The target is an (S)-ureidoglycine aminohydrolase cupin domain-containing protein from leotiomyceta.

Target sequence: MPCGQGNDTGSSEPNTVPYGSWESFPEQPFPMYAGTKSIIYRSADGKVVVGMLREKGKDTLVWPVDEFLFVTQGTIHIEVHGGESFTLGKGDLMVMKKGQTITFDCSEDFANVAVFMDLEDKVTLV

Starting minibinder: MSPEERAEVRRRIAEFFRQAFREYREAQRRGDPEEIERARQKLYRRMMAAIMQGSDPEELLRDLR

Co-folded model of the target and the binder:
């Protein structure tokens, strides 16, 4: 019956969990990608962050952390420098590894769930 | 990842940040609002990558003189 409306995001209470539709969590601006982010979990040591992200644009970055990415909407084109190029759509997933140089190109409606791992410090802007 | 590999990743991230800063200044000189906003977004992404690697943003900015 209760479906988890995403209103307890990031709670430290030991017996609560965030749950719900990927679209159901409160959004904050994510201006570096002209989009939004919904952070649903941060580990106590700050090394793991889980969220839903709506991202736009094209860029090339050196990946600072490991990142699991699962596409929930739209498409993203990926070029792993020194490796393969491919396009992911809804239901597709990948892992970006710390130190890889990756070019990405998001469709206007691109959305994904991501897990960021192996952060060197606590990060509040992801 | 070895300490040497970590140091190399940190250097590459800092270099991407410095290049984005130079591009942002050039975009400001050209004055196109869309170009400036794209360059600002790129710069911010690279600053965040450096922070996630444990870099001090004040040190990155001081090195850009």
């Amino acid at each position: 019956m209760p479906c988890g409306q995403g209103n307890d995001t990031g709670s430290s209470e030991p017996n609560t969990v965030p749950y719900g539709s990927w679209e159901s969590f409160p959004e904050q601006p994510f201006p570096m990608y002209a989009g939004t982010k919904s952070i649903i979990y941060r580990s106590a040591d700050g090394k793991v962050v889980v969220g839903m992200l709506r991202e736009k644009g094209k860029d090339t970055l050196v990946w600072p952390v490991d990142e699991f990415l699962f596409v929930t909407q739209g498409t993203i084109h990926i070029e792993v420098h020194g490796g393969e190029s491919f396009t992911l759509g809804k239901g597709d997933l990948m892992v970006m590894k710390k130190g890889q140089t990756i070019t990405f190109d998001c469709s206007e409606d691109f959305a994904n769930v991501a897990v960021f791992m192996d952060l060197e410090d606590k990060v509040t802007l992801v | 990842m070895s300490p040497e590999e970590r140091a190399e990743v940190r250097r590459r991230i800092a270099e991407f940040f410095r290049q984005a800063f130079r591009e942002y200044r050039e975009a400001q000189r050209r004055g196109d609002p869309e170009e400036i906003e794209r360059a600002r977004q790129k710069l911010y992404r690279r600053m965040m990558a450096a922070i996630m690697q444990g870099s001090d943003p004040e040190e990155l900015l001081r090195d850009l003189r």

All structures here are computed, as is every judgment of whether an edit strengthens, weakens or preserves binding; nothing is measured.

## Design 1: Tyr44Phe

The binder is modified through Tyr44Phe, in its second helix, and its predicted affinity falls. Both rings rest against the target's Met32 and Leu125, and binder Arg6 gains a salt bridge to target Asp118. The contacts do not explain why removing the hydroxyl hurts. The starting design stays.

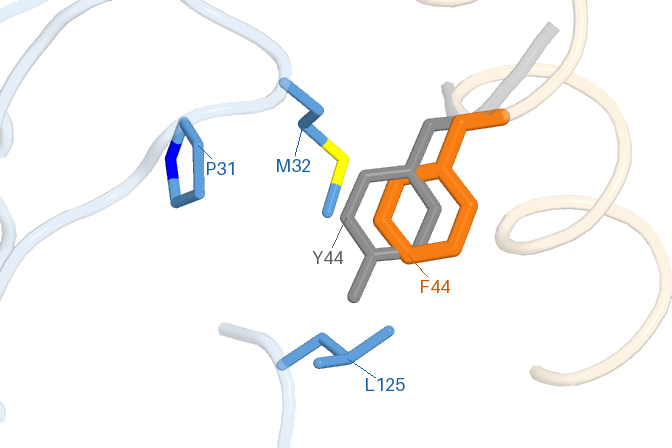
Tyr44Phe beside target Pro31, Met32 and Leu125, with the old side chain gray, the new one orange and target residues blue. These views use one predicted model apiece and draw its polar contacts as dashes; some don't hold up in repeat predictions, and the text doesn't count them.

## Design 2: Met1Gln and Ala49Trp

Met1Gln and Ala49Trp are evaluated together, and the computed call is strongly unfavorable. In the starting design, the binder's terminal Met1 touches target Lys98, and Ala49, in the second helix, sits against target Pro64. The variant cannot be placed reliably on the target. Tryptophan is probably too bulky for the alanine's space, though neither edit is tested alone, and both are dropped.

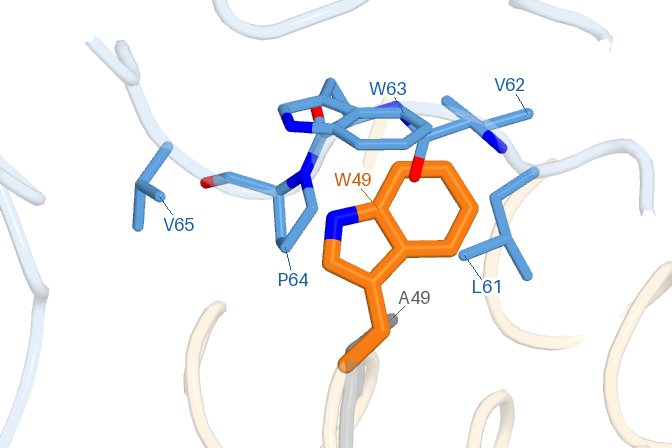
Ala49Trp laid onto the earlier design's pose, near target Val62, Trp63 and Pro64.

## Design 3: Arg38Glu

Checked in silico, Arg38Glu looks like an upgrade. Neither side chain at this position in the binder's second helix makes lasting contact with the target. Elsewhere, binder Arg6 and Arg10 gain salt bridges to target Asp118 and Glu120, respectively. Reversing the charge may affect the helix or its seating, but no direct contact explains the gain. This becomes the best design so far, and Glu38 is carried forward.

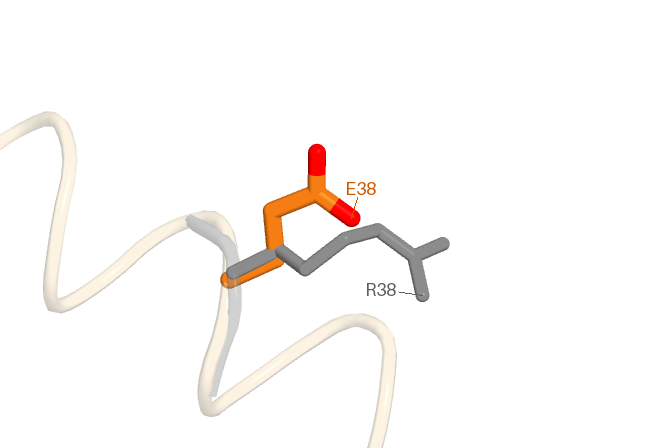
Arg38Glu, with no target residue close enough to be drawn.

## Design 4: Arg6Lys and Ile13Thr

The predicted effect of Arg6Lys with Ile13Thr, judged against the best design so far, is a large reduction in binding. Both sit in the binder's first helix. Arg6 pairs with target Asp118 and Glu120, while lysine keeps only Glu120. Ile13 covers target Val62 and Pro64, whereas the smaller, polar threonine only grazes Val62. Binder Phe16 also loses target Leu61. Thinner hydrophobic packing is a plausible cause, but the edits are not separated. Neither is kept.

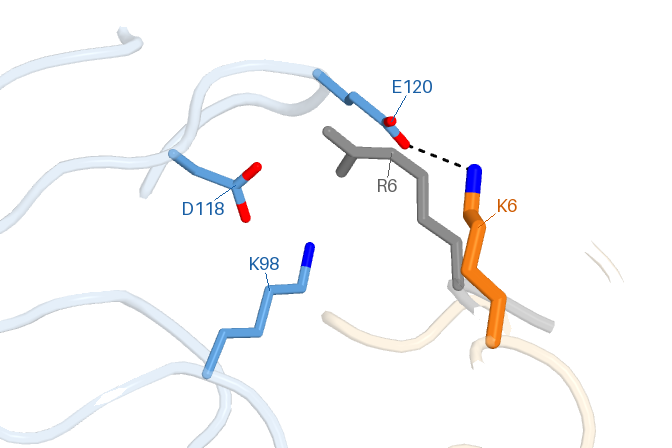
Arg6Lys near target Lys98, Asp118 and Glu120.

## Design 5: Arg46His

With Arg46His in the binder's second helix, predicted affinity falls sharply. Histidine retains the arginine's hydrogen bond to the target's Thr60 backbone and its contact with Leu61, but the salt bridge to target Asp59 becomes a hydrogen bond. The binder's Arg6–Asp118 and Arg10–Glu120 bridges to the target also disappear, while its Gln53 hydrogen-bonds to the target's Pro64 backbone. These scattered changes do not single out a cause. Design 3 stays.

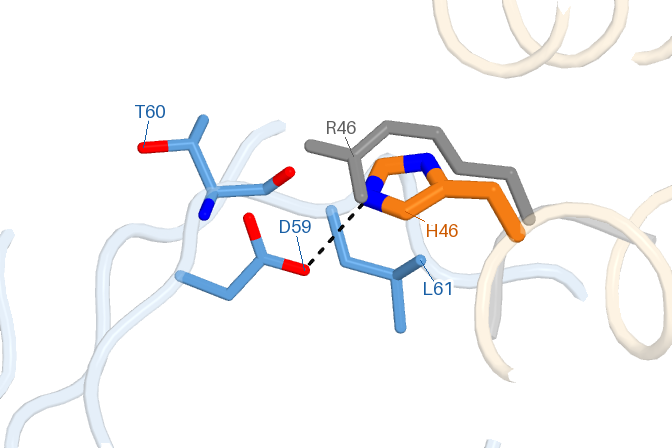
Arg46His near target Asp59, Thr60 and Leu61.

## Design 6: Phe16Tyr

Phe16Tyr is evaluated for its effect on binding, and the prediction is unfavorable. From the binder's first helix, phenylalanine lies across the target strand carrying Thr60, Leu61 and Val62. Tyrosine keeps only Val62, suggesting that its hydroxyl fits poorly and displaces the ring. The edit is dropped.

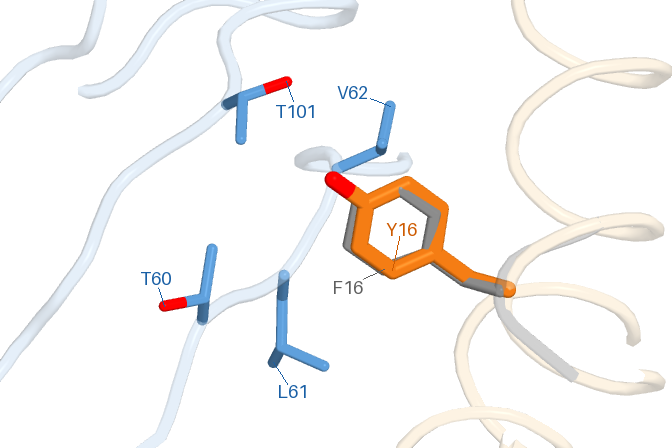
Phe16Tyr near target Thr60, Leu61, Val62 and Thr101.

## Design 7: Arg6His and Arg45Gln

In silico, Arg6His with Arg45Gln looks like a major downgrade. Binder Arg45, in the second helix, forms a salt bridge with target Asp59, hydrogen-bonds to the target's Met32 backbone and lies against its Met32, Tyr33 and Leu61. Glutamine lacks that charge and reach, and histidine is unlikely to reproduce binder Arg6's salt bridges. No dependable complex emerges to show which loss matters more, and neither edit is kept.

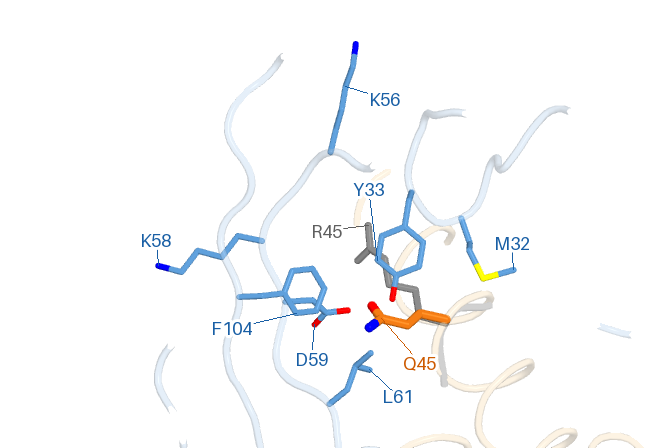
Arg45Gln laid onto the earlier design's pose, near target Met32, Tyr33, Asp59 and Leu61.

## Design 8: Ala49Phe and Met52Leu

Against the best design so far, Ala49Phe with Met52Leu greatly reduces predicted binding. Binder Ala49 and Met52, a helical turn apart, both meet target Pro64. Met52 also reaches the target's Val65 and Val126 and shares a backbone hydrogen bond with its Glu120. The variant's placement is uncertain. A ring at 49 may crowd the proline, and branched leucine may fit less well than flexible methionine. Both are dropped.

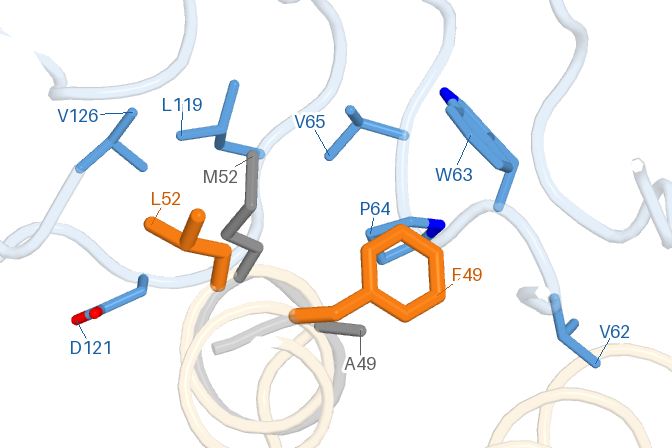
Met52Leu and Ala49Phe laid onto the earlier design's pose, near target Pro64, Val65 and Val126.

## Design 9: Arg45Leu

The binder takes Arg45Leu, and its predicted affinity drops steeply. Leucine still touches target Met32, Tyr33 and Leu61 and adds Leu125, but it cannot form the Asp59 salt bridge, and the hydrogen bond to the Met32 backbone goes. Binder Gln41 and Met48 also lose target Met32. This single edit suggests that hydrophobic contact cannot replace the arginine's charged, hydrogen-bonding tip. Arg45 stays.

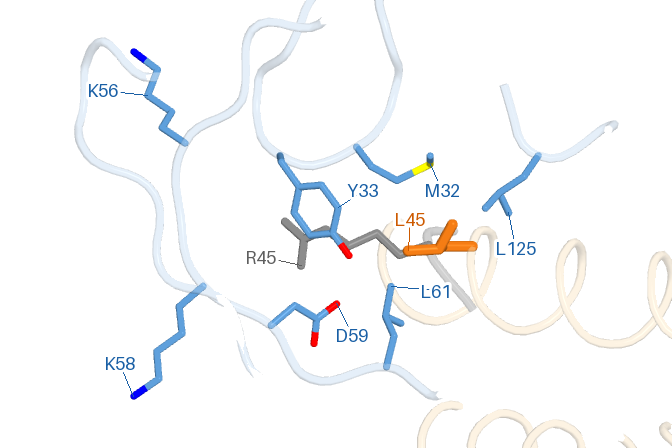
Arg45Leu near target Met32, Tyr33, Asp59, Leu61 and Leu125.

## Design 10: Arg6Val

Arg6Val is evaluated, and the computed call is neutral. Valine makes no lasting target contact, giving up the salt bridges to target Asp118 and Glu120 while removing a like-charge approach to target Lys98. Binder Arg10 loses its bridge too. These peripheral charge pairs seem to contribute little overall, perhaps because water competes for them. Design 3 remains the best design so far.

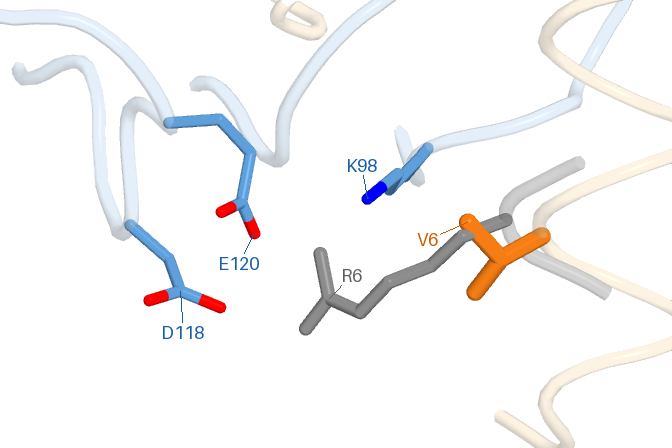
Arg6Val near target Lys98, Asp118 and Glu120.

## Design 11: Gly54Ala

Checked computationally, Gly54Ala looks like a severe downgrade. Binder Gly54 lies in the loop after the second helix and only brushes target Glu120, yet with alanine the model finds no convincing complex. So light a contact explains little. The loop may need a backbone shape that favors glycine, or lack room for a methyl group. Gly54 stays.

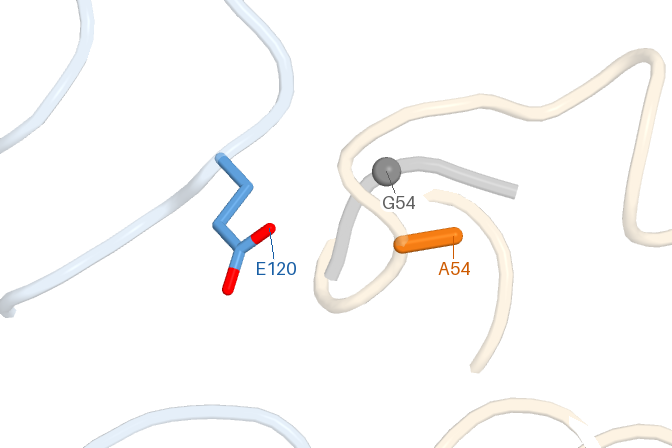
Gly54Ala laid onto the earlier design's pose, near target Glu120.

## Design 12: Lys42Ile and Ala49Asp

The expected effect of Lys42Ile with Ala49Asp is a large loss of binding. In the binder's second helix, Lys42 lies against target Asp59 and Ala49 against target Pro64. The pair removes a positive charge beside an acid and puts a negative one against a nonpolar ring. Either could be costly, and there is no reliable bound structure to distinguish them. Both are dropped.

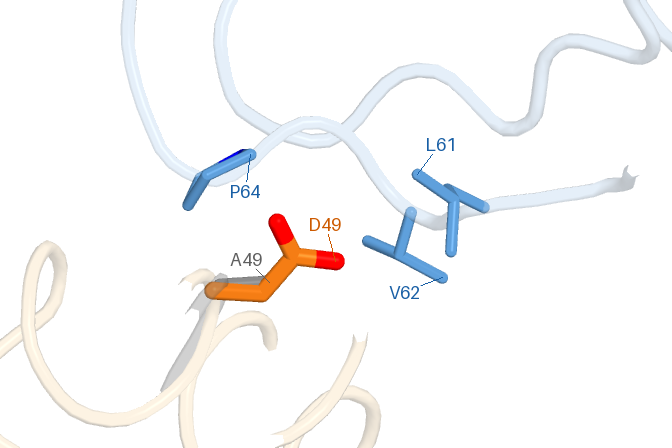
Ala49Asp laid onto the earlier design's pose, near target Leu61, Val62 and Pro64.

## Design 13: Arg46Leu and Gln53Asn

Modified through Arg46Leu and Gln53Asn, the binder has far lower predicted affinity. Leucine's side chain cannot reproduce Arg46's polar bonds to target Asp59 and the Thr60 backbone. Asparagine shortens the residue that meets target Pro64 at the end of the binder's second helix, while remaining polar. The modelled complex is too uncertain to apportion the loss, and neither edit is kept.

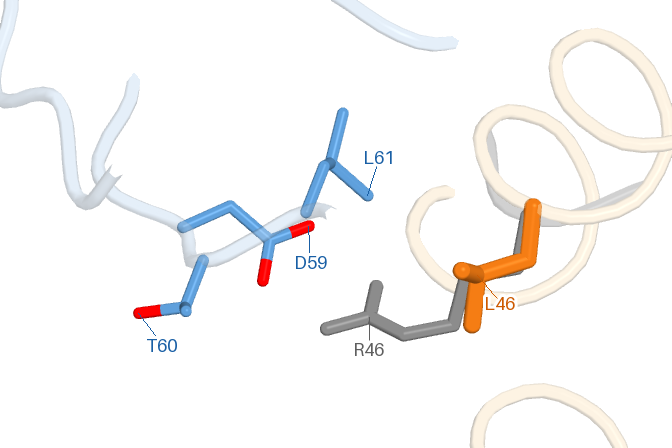
Arg46Leu laid onto the earlier design's pose, near target Asp59, Thr60 and Leu61.

## Design 14: Arg46His and Gln53Val

Arg46His and Gln53Val are evaluated together, and the predicted effect is favorable. Binder His46 hydrogen-bonds to target Asp59 and the Thr60 backbone and touches Leu61, as in design 5. Valine takes over the glutamine's contact with target Pro64, and binder Phe16 gains target Thr101.

Only Gln53Val separates this design from design 5, so it makes the difference when His46 is present, perhaps because a compact nonpolar side chain suits the proline. Whether histidine itself helps is unknown. Both edits enter the new best design so far.

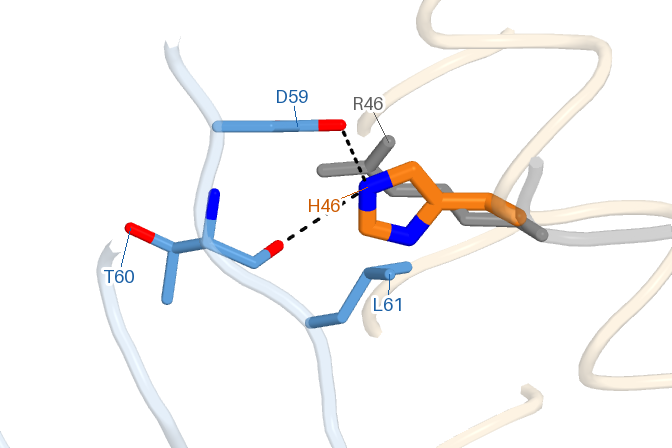
Arg46His near target Asp59, Thr60 and Leu61.

## Design 15: Arg6Trp and Met52Ile

In silico, Arg6Trp with Met52Ile looks like a downgrade. Tryptophan trades the binder's salt bridge to target Glu120 for packing against that residue and Lys98. Met52 now touches target Pro64 and Leu125, and isoleucine keeps only Pro64. Since position 6 tolerates valine, the shorter reach at 52 is a reasonable suspect, though it is not isolated. Design 14 stays.

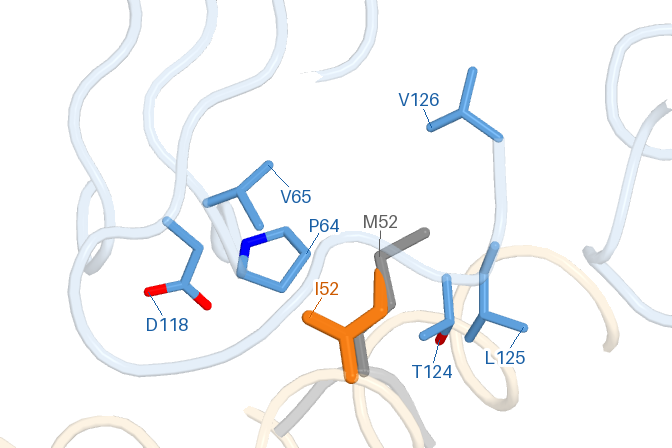
Met52Ile near target Pro64, Val65 and Leu125.

## Design 16: Ile13Tyr and Arg45Met

Compared with the best design so far, Ile13Tyr with Arg45Met sharply reduces computed binding, leaving no trustworthy placement on the target. Methionine lacks the charged tip with which binder Arg45 holds target Asp59 and the Met32 backbone, echoing design 9. Tyrosine may also overfill Ile13's space against target Val62 and Pro64. Both are dropped.

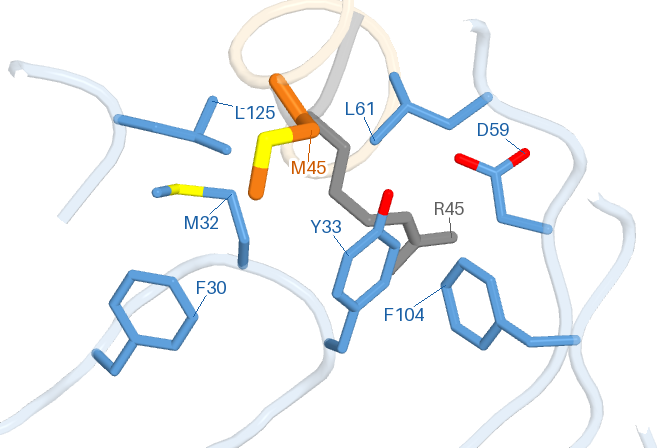
Arg45Met near target Met32, Tyr33, Asp59 and Phe104.

## Design 17: Arg6Lys and Ile51Thr

The binder takes Arg6Lys and Ile51Thr, and its predicted affinity holds about steady. Lysine preserves the salt bridge to target Glu120, and position 51, in the second helix, has no lasting target contact before or after. Binder Arg45 gains target Phe104. Tolerance of lysine here points toward Ile13Thr as the trouble in design 4, although the backgrounds differ. Neither edit is carried forward.

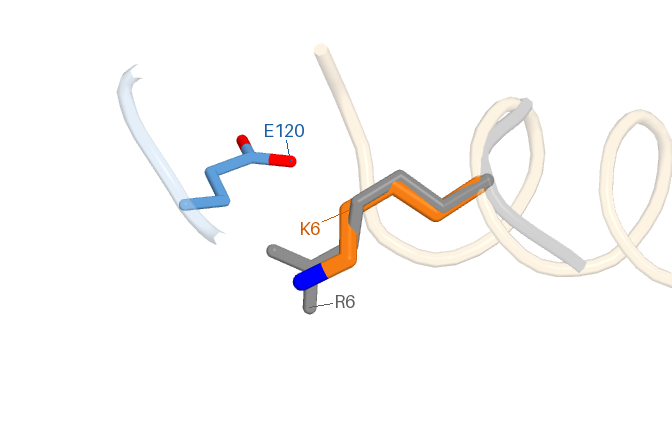
Arg6Lys near target Glu120.

## Design 18: Val9Thr and Lys42Leu

Val9Thr and Lys42Leu are evaluated, and the computed call is strongly unfavorable. Val9, in the binder's first helix, rests against target Gly99, and threonine makes that contact more polar. Leucine removes the binder's positive charge beside target Asp59, as isoleucine does in design 12. Either may contribute, but the binder's placement is too doubtful to tell. Both are dropped.

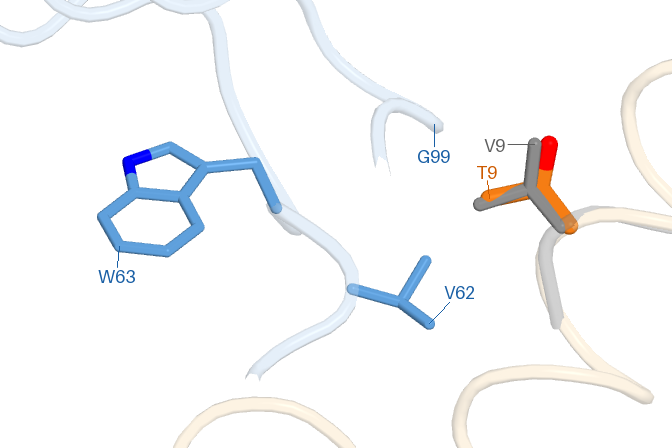
Val9Thr laid onto the earlier design's pose, near target Val62, Trp63 and Gly99.

## Design 19: Val9Ile and Gln41Arg

Checked in silico, Val9Ile with Gln41Arg looks like an upgrade. Isoleucine keeps target Gly99 and extends to Lys98. In the binder's second helix, Gln41 only skims target Pro31, Met32 and Ala34, whereas arginine settles against Met32 and Ala34. Binder Arg6 also gains a salt bridge to target Asp121, and Arg45 gains target Phe104. Both longer side chains appear to fill out the interface, though their shares are unknown. Both are kept.

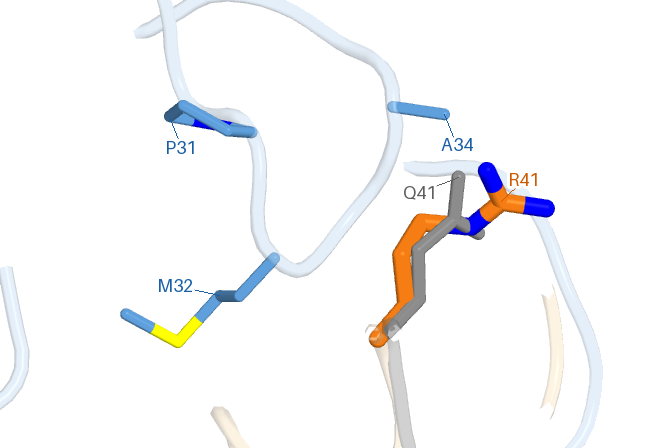
Gln41Arg near target Pro31, Met32 and Ala34.

## What this target wants

Design 19 is the best overall. It carries Val9Ile, Arg38Glu, Gln41Arg, Arg46His and Gln53Val, has a confidently modelled interface, and is predicted to bind far better than the starting design.

Final sequence: MSPEERAEIRRRIAEFFRQAFREYREAQRRGDPEEIEEARRKLYRHMMAAIMVGSDPEELLRDLR

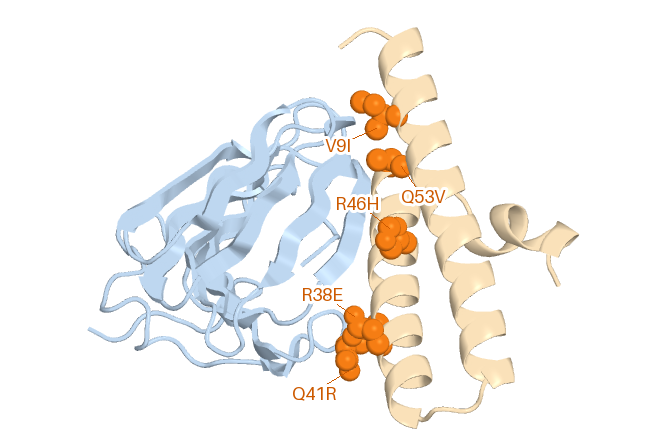
The final complex, with the target pale blue, the binder pale orange and side chains that differ from the start as orange spheres.

Around target Asp59, the predictions favor polar binder residues. Arg45 is the best supported, linking that acid to the target's Met32 backbone. Position 46 can hydrogen-bond to target Asp59 and Thr60 as arginine, or as histidine when Val53 accompanies it. Lys42 is worth retaining, though it is only ever changed alongside another edit.

Along the target's Thr60–Val65 stretch, they favor closely fitted nonpolar side chains on the binder: Ile13, Phe16, a small Ala49, a long, flexible Met52 and a compact Val53. Binder Ile9 and Arg41 together extend the packing toward target Lys98 and Ala34. Tyr44 beside target Met32, Gly54 in the binder's loop and Glu38 away from the contact surface are also preferred, for reasons the contacts leave open. Binder positions 6 and 51 appear to have some latitude.

The predictions argue against uncharged residues at binder position 45, a hydroxyl on Phe16, removal of the one on Tyr44, and alanine at 54. On the weaker evidence of paired edits, they also disfavor bulk or charge at 49, threonine at 9 or 13, tyrosine at 13, branched residues at 52, and hydrophobic replacements at 42 or 46.